# Mutating a minibinder against a Prevotellaceae NO VEIN domain protein

The target was a Protein NO VEIN C-terminal domain-containing protein from Prevotellaceae.

Target sequence: MAISHIIHIFAVLKTKFTMKEPKYLSILHNSSSKNAMWACKMIPVLIHWATVSKSPHTYSELSKEVGHHTDQIGRVLGLIDDVFKALKKACPEFKDMPTLNCLVINKTTKLPSNGFDYVSHDYSSLTDEQKNDQMKRLNSEAYYYDRWQDVLDELKLTPYNGSDNKVYENTIRKGTYSKHGSEGIKHKALKEYIYDHPECIGIKNVKHKEMEHILLSGDRLDVYFILKDDTQIAVEVKSSISDNADILRGVYQCVKYNAILNAEQSVKGMHCPIKALLVLEGKMPMSIASDAIALHINFKENIKLI

Starting minibinder: MSKPVKLIKKVGENNPEAGEFNAFVLAIKETRPELKPLLEALAKYVDENREEVYEILGVPDEPEAQDEFLEALYESV

Co-folded model of the target and the binder:
Amino acid sequence: MAISHIIHIFAVLKTKFTMKEPKYLSILHNSSSKNAMWACKMIPVLIHWATVSKSPHTYSELSKEVGHHTDQIGRVLGLIDDVFKALKKACPEFKDMPTLNCLVINKTTKLPSNGFDYVSHDYSSLTDEQKNDQMKRLNSEAYYYDRWQDVLDELKLTPYNGSDNKVYENTIRKGTYSKHGSEGIKHKALKEYIYDHPECIGIKNVKHKEMEHILLSGDRLDVYFILKDDTQIAVEVKSSISDNADILRGVYQCVKYNAILNAEQSVKGMHCPIKALLVLEGKMPMSIASDAIALHINFKENIKLI
Amino acid sequence: MSKPVKLIKKVGENNPEAGEFNAFVLAIKETRPELKPLLEALAKYVDENREEVYEILGVPDEPEAQDEFLEALYESV
Repeated sequence: MAISHIIHIFAVLKTKFTMKEPKYLSILHNSSSKNAMWACKMIPVLIHWATVSKSPHTYSELSKEVGHHTDQIGRVLGLIDDVFKALKKACPEFKDMPTLNCLVINKTTKLPSNGFDYVSHDYSSLTDEQKNDQMKRLNSEAYYYDRWQDVLDELKLTPYNGSDNKVYENTIRKGTYSKHGSEGIKHKALKEYIYDHPECIGIKNVKHKEMEHILLSGDRLDVYFILKDDTQIAVEVKSSISDNADILRGVYQCVKYNAILNAEQSVKGMHCPIKALLVLEGKMPMSIASDAIALHINFKENIKLI
Repeated sequence: MSKPVKLIKKVGENNPEAGEFNAFVLAIKETRPELKPLLEALAKYVDENREEVYEILGVPDEPEAQDEFLEALYESV
């Protein structure tokens, strides 16, 4: 099989280098860490507090939002700071990302507890006036940082979706921001439609289907099918509001998914057919169609949700 | 069509496995830019082990074919 040599190259590279998630994702994806699970739930809440509420909230309020016991929140906040430090170290575009830990306060003092020393050395030695002045600055940095959606995307986290309505109107006035929000809703709708109706893209005889399938690389497939003949199909979806850069990235995602699925299958001693399919609600741009053909990526276009 | 995709297509016409390898490298660069140090290590490994890599990927012992593969690789990293 044409992909089998890629597997051999990866096997050789494993003795020198491991193809791993960046540190900030490996911390969050540690399935044996309850604090990692809580951090995944708390980061979107903290971003919502920074971008929508523009206000600090108590440890008890954070605990209630995510169903966590209050005596462990300090450890989870410490882990969140570790994730943010790792993200800033790995990605220069986030070098100025502020802390969100300042937004979590004690109910009585209205200030972060002394555990905030983890984020800001010597915080606990400040006077209350000095603490208030520091929090005013840090809170302002958190409220006015304009890349929180990009942080969520890089951490592979979904925006906060609590019991209250999402405040898309506050983010819609930021054109790029509203595009990301609308993309999320339309992307989800298309993904669910394909999951429910694989026949609309010519897929029949499904014995297993899954949304958000995690590959061993840590990559997440939009939709994954296994057919009765054991053919595996990875589906990447792009809604009608996807721009050309995002559609082209979808072609590269399909190249990657195909290679990774072949590698996973080979490790298991299996040789079933594997396909990666790009599914567009809209029309495929001609130049991107040329790239997809050159890279041997099949696509379906003009998929209408009924 | 971008330069690396044109080069990959040309490599793949005669050497499909080599073309697929270059396409995977490009796809990693374009979808996982944080893995650039891994891609650089891979390129160094290929440079230091050319004969082994050519054998694995089915690149013929012909300077033109080898130069095409290497150009596509370097444009994809």

All structures and binding effects here were predicted by computer, not measured.

1. Y74V in the binder was predicted to be on par with the starting design, our first template. Position 74 lay in helix 5, where neither tyrosine nor valine made lasting contact with the target. The template stayed unchanged.

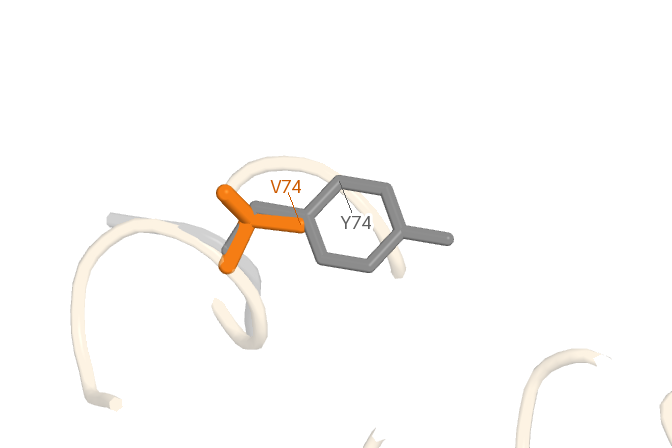
Y74V, with no target residue near enough to draw; close-ups show the old side chain in gray, the new in orange and target residues in blue. These views use one predicted model apiece and draw its polar contacts as dashes; the text goes by what most predictions agree on, which may be fewer bonds.

2. All told, the A27G variant was predicted to bind much more weakly. A27, in helix 2, had nestled against target Y252, V255 and K256. Glycine only grazed Y252, the binder shifted, and its F24 lost touch with target I6. The alanine methyl probably filled a small hollow, and glycine may also have loosened the helix.

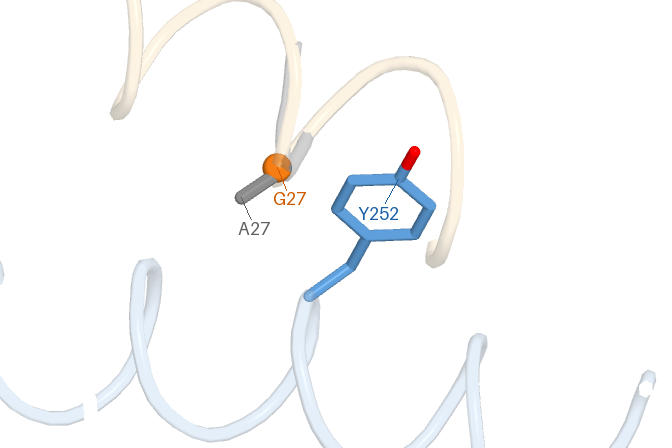
A27G beside target Y252, with the old binder overlaid on the new pose.

3. Per the model, E17S probably lowered affinity sharply. E17, in helix 2, had rested against target A2, and with serine the binder could not be placed reliably. That modest contact hardly explained so large an effect, though serine's weaker preference for helices may have contributed.

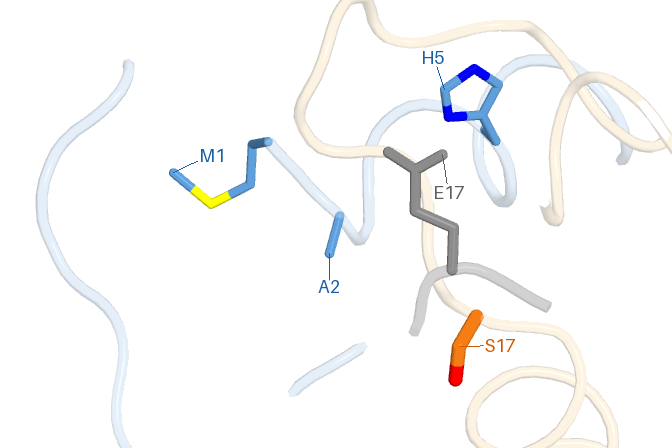
E17S overlaid on the earlier pose, near target M1, A2 and H5.

4. For predicted binding, A27D was very harmful. Alanine's fit against target Y252, V255 and K256 gave way to an uncertain binding mode. Even with a lysine nearby, a larger, charged side chain was probably hard to bury there.

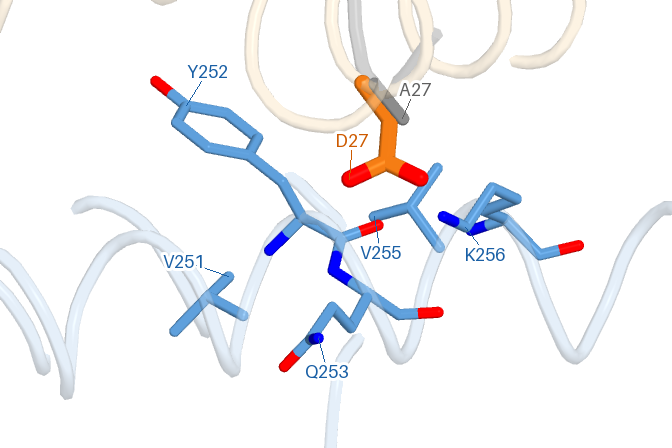
A27D overlaid on the earlier pose, among target V251, Y252, Q253, V255 and K256.

5. The E30K substitution was roughly neutral for predicted affinity and was not kept. Both residues at this helix 2 position leaned on target Y252, and K30 added a backbone hydrogen bond to target R249. Tolerance of a charge reversal suggested that the contact relied on the side chain's hydrocarbon stem more than its tip.

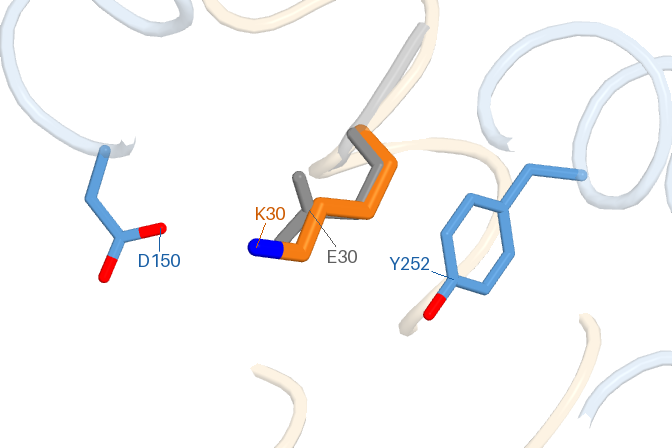
E30K near target D150 and Y252, with the old binder overlaid on the new pose.

6. With T31Q, binding was expected to be far poorer. T31, in helix 2, had sat against target Y252 and Q253 and hydrogen-bonded to K256. Glutamine left the model unsure where the binder belonged. It can form hydrogen bonds too, but was probably too long to reproduce threonine's geometry.

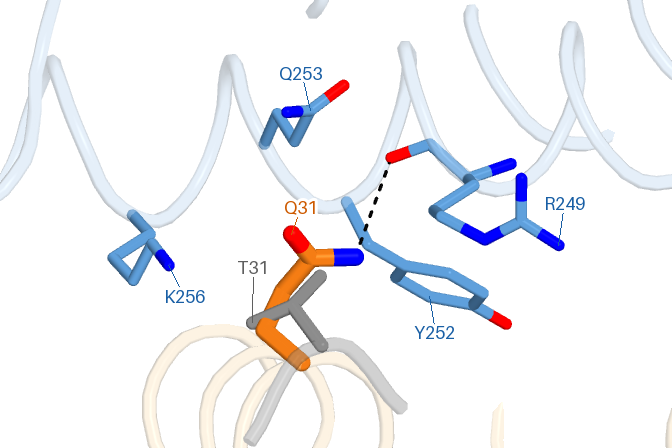
T31Q with target R249, Y252, Q253 and K256.

7. T31I likely made a much poorer binder than the template, again without a dependable placement. Isoleucine shares threonine's branched shape but is bulkier and lacks the hydroxyl. Together with T31Q, this suggested that the site by target Y252, Q253 and K256 needed a residue both compact and polar.

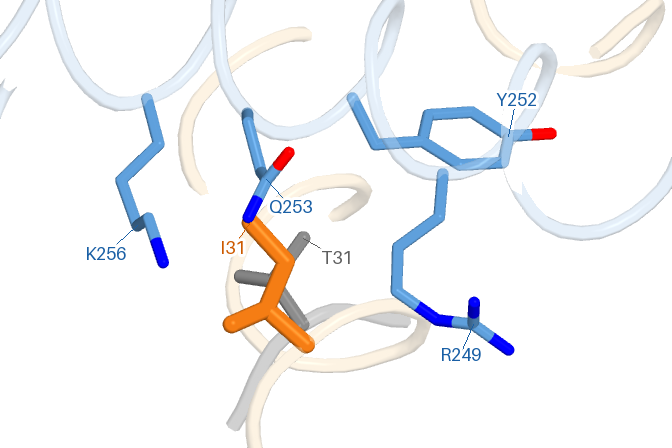
T31I overlaid on the earlier pose, by target R249, Y252, Q253 and K256.

8. Overall, the I56M variant was predicted to bind about as well as the template. Methionine, in helix 4, preserved isoleucine's contact and backbone hydrogen bond with target H5, and also reached H8 and I9. The wider reach brought no clear benefit, so I56 stayed.

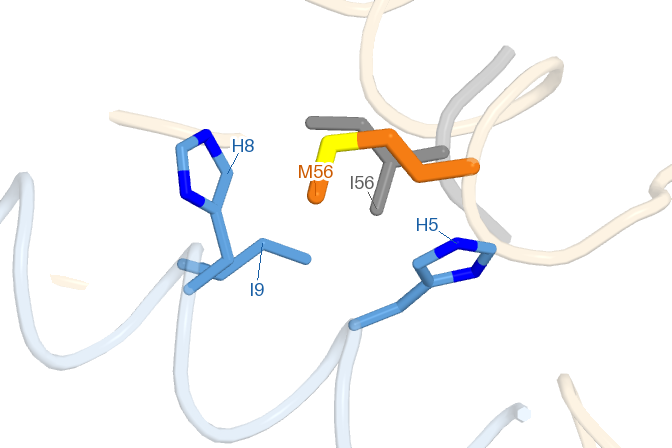
I56M with target H5, H8 and I9.

9. According to the model, L73F probably boosted affinity. Neither leucine nor phenylalanine at this helix 5 position made steady contact with the target, so the interface offered no direct explanation. The ring may have improved the binder's internal packing. This variant became the template.

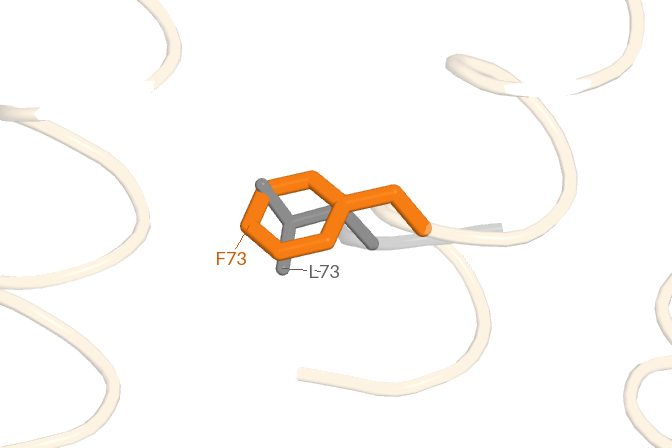
L73F, with no target residue close enough to draw.

10. For modelled binding, L38Y made little difference. In the new template, L38 in helix 3 lay against target F10, L13 and M19, whereas tyrosine only brushed F17, T18 and K20. The contacts did not show why giving up that hydrophobic patch cost so little. Leucine was retained.

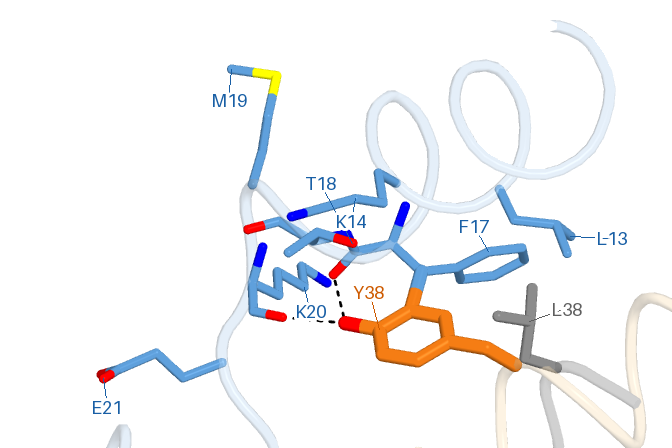
L38Y near target L13, K14, F17, T18, M19, K20 and E21.

11. The Y74V substitution, now alongside F73, greatly reduced predicted affinity. Y74 still had no stable target contact, yet valine left the complex without a trustworthy arrangement. Since the same mutation had been neutral next to L73, the two positions may have jointly influenced how helix 5 settled. A mutation tolerated in one template need not be tolerated in the next.

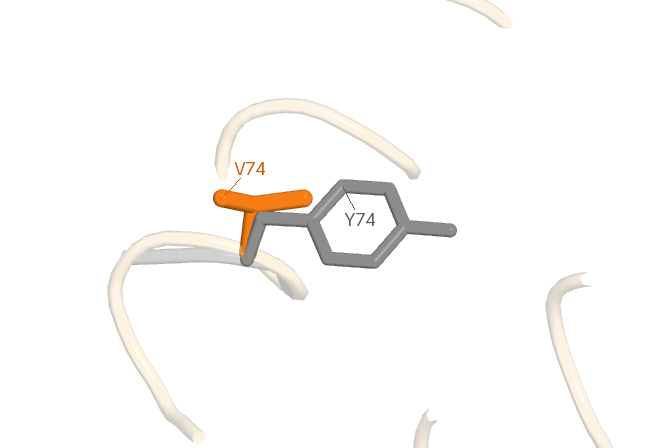
Y74V overlaid on the earlier pose, with no target residue in drawing range.

12. With R32D, binding was expected to be far better. R32, in the loop after helix 2, had formed a salt bridge with target D219. Aspartate instead paired with target K14 and K256, and their positive charges apparently outweighed the repulsion from nearby D219. Binder M1, T31 and L35 gained contacts with target D291, R249 and K14, respectively, while binder E17, F24 and A41 lost theirs with target A2, I6 and F17. An existing salt bridge, it seemed, was not necessarily the best one available. The template now carried L73F+R32D.

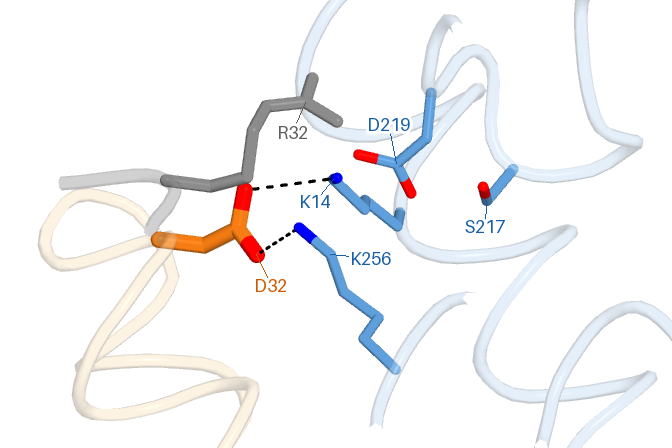
R32D with target K14, S217, D219 and K256.

13. L38Y on this template likely gave a poorer binder. Tyrosine traded leucine's contacts with target F10 and L13 for one with K14, and binder L39 also lost F10. The bulkier, more polar ring had now left this hydrophobic patch in both templates, but with a predicted penalty only here, perhaps because the patch mattered more once D32 had adjusted the interface.

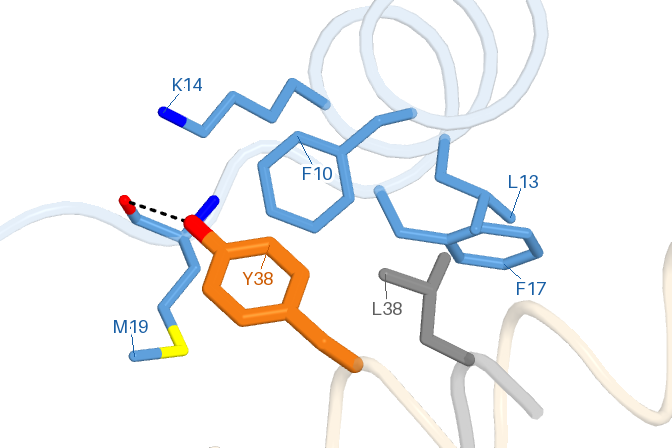
L38Y near target F10, L13, K14, F17 and M19.

14. On balance, the A27L variant was predicted to bind far more weakly, and its position on the target became uncertain. Leucine was hydrophobic like alanine but probably too large for the space among target Y252, V255 and K256. With the glycine and aspartate results, this pointed to a site sized for a methyl group.

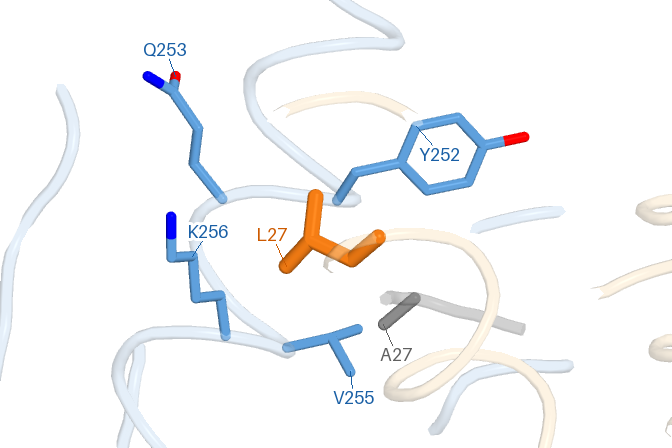
A27L overlaid on the earlier pose, by target Y252, Q253, V255 and K256.

15. Per the model, E30R probably left affinity about the same. Arginine stayed against target Y252 but lacked the backbone hydrogen bond to R249 that E30 made in this template, and binder V5 lost contact with target D291. As with lysine, a long side chain of either charge seemed sufficient. E30 remained.

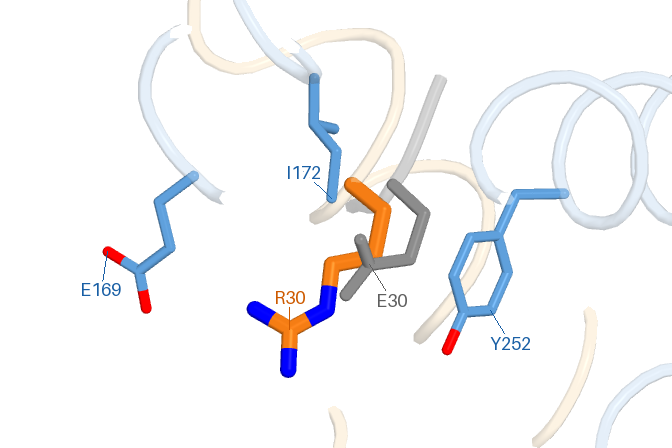
E30R with target E169, I172 and Y252.

16. For predicted binding, D32W was strongly detrimental. Tryptophan touched target K14, S217, D219 and K256 but could not replace aspartate's salt bridges to the lysines, and binder L57 lost target I3. As arginine had also fared worse than aspartate, negative charge appeared to matter more here than bulk.

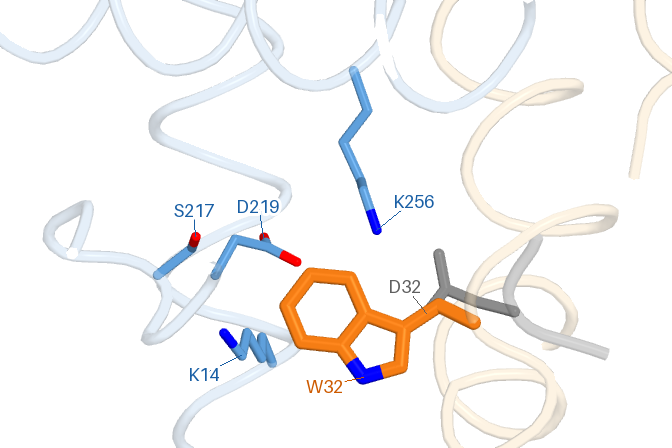
D32W with target K14, S217, D219 and K256.

17. The V5F substitution cut predicted affinity steeply. In helix 1, phenylalanine kept valine's contacts with target D291 and L295 and extended to L248 and Y252. However, binder M1 lost target D291, A27 lost K256 and T31 lost Q253. The ring may have acted as a wedge, gaining contacts for itself while disturbing those of helix 2.

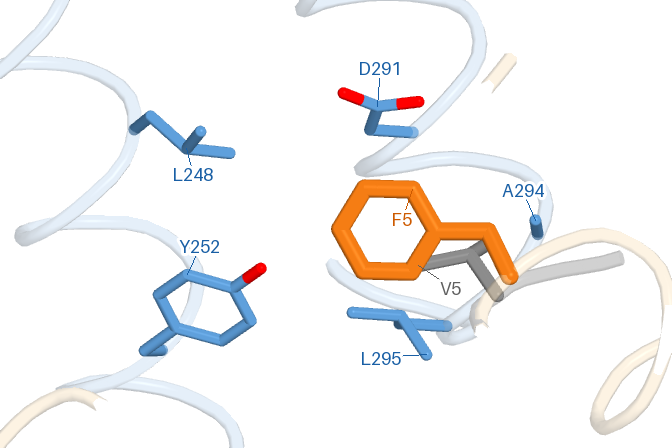
V5F with target L248, Y252, D291, A294 and L295.

The best design overall was L73F+R32D, predicted to bind far better than the starting minibinder, with a confidently modelled interface.

Final sequence: MSKPVKLIKKVGENNPEAGEFNAFVLAIKETDPELKPLLEALAKYVDENREEVYEILGVPDEPEAQDEFLEAFYESV

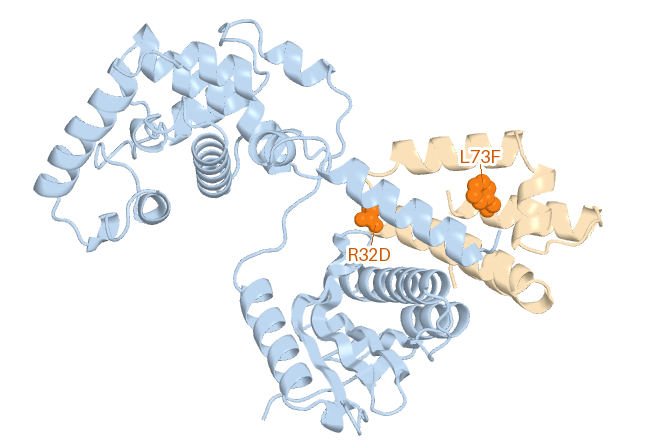
The final complex, with the target in pale blue, the binder in pale orange and the side chains that differ from the start as orange spheres.

The predictions favored a closely fitted helix 2 and the loop after it: alanine at binder position 27 against target Y252, V255 and K256, threonine at 31 hydrogen-bonding to K256, and aspartate at 32 between target K14 and K256. Around these, they favored a compact valine at 5 against target L295 and leucine at 38 against target F10 and L13. Binder F24 also covered target I7, F10, A259 and I260, though it was never mutated. E17, F73 and, alongside F73, Y74 were preferred for reasons the contacts left unclear.

Position 30 accepted long side chains of either charge, and 56 accepted isoleucine or methionine. The predictions argued against shrinking or enlarging A27, replacing T31 with something longer or nonpolar, giving up the negative charge at 32, and placing aromatic rings at 5 or 38.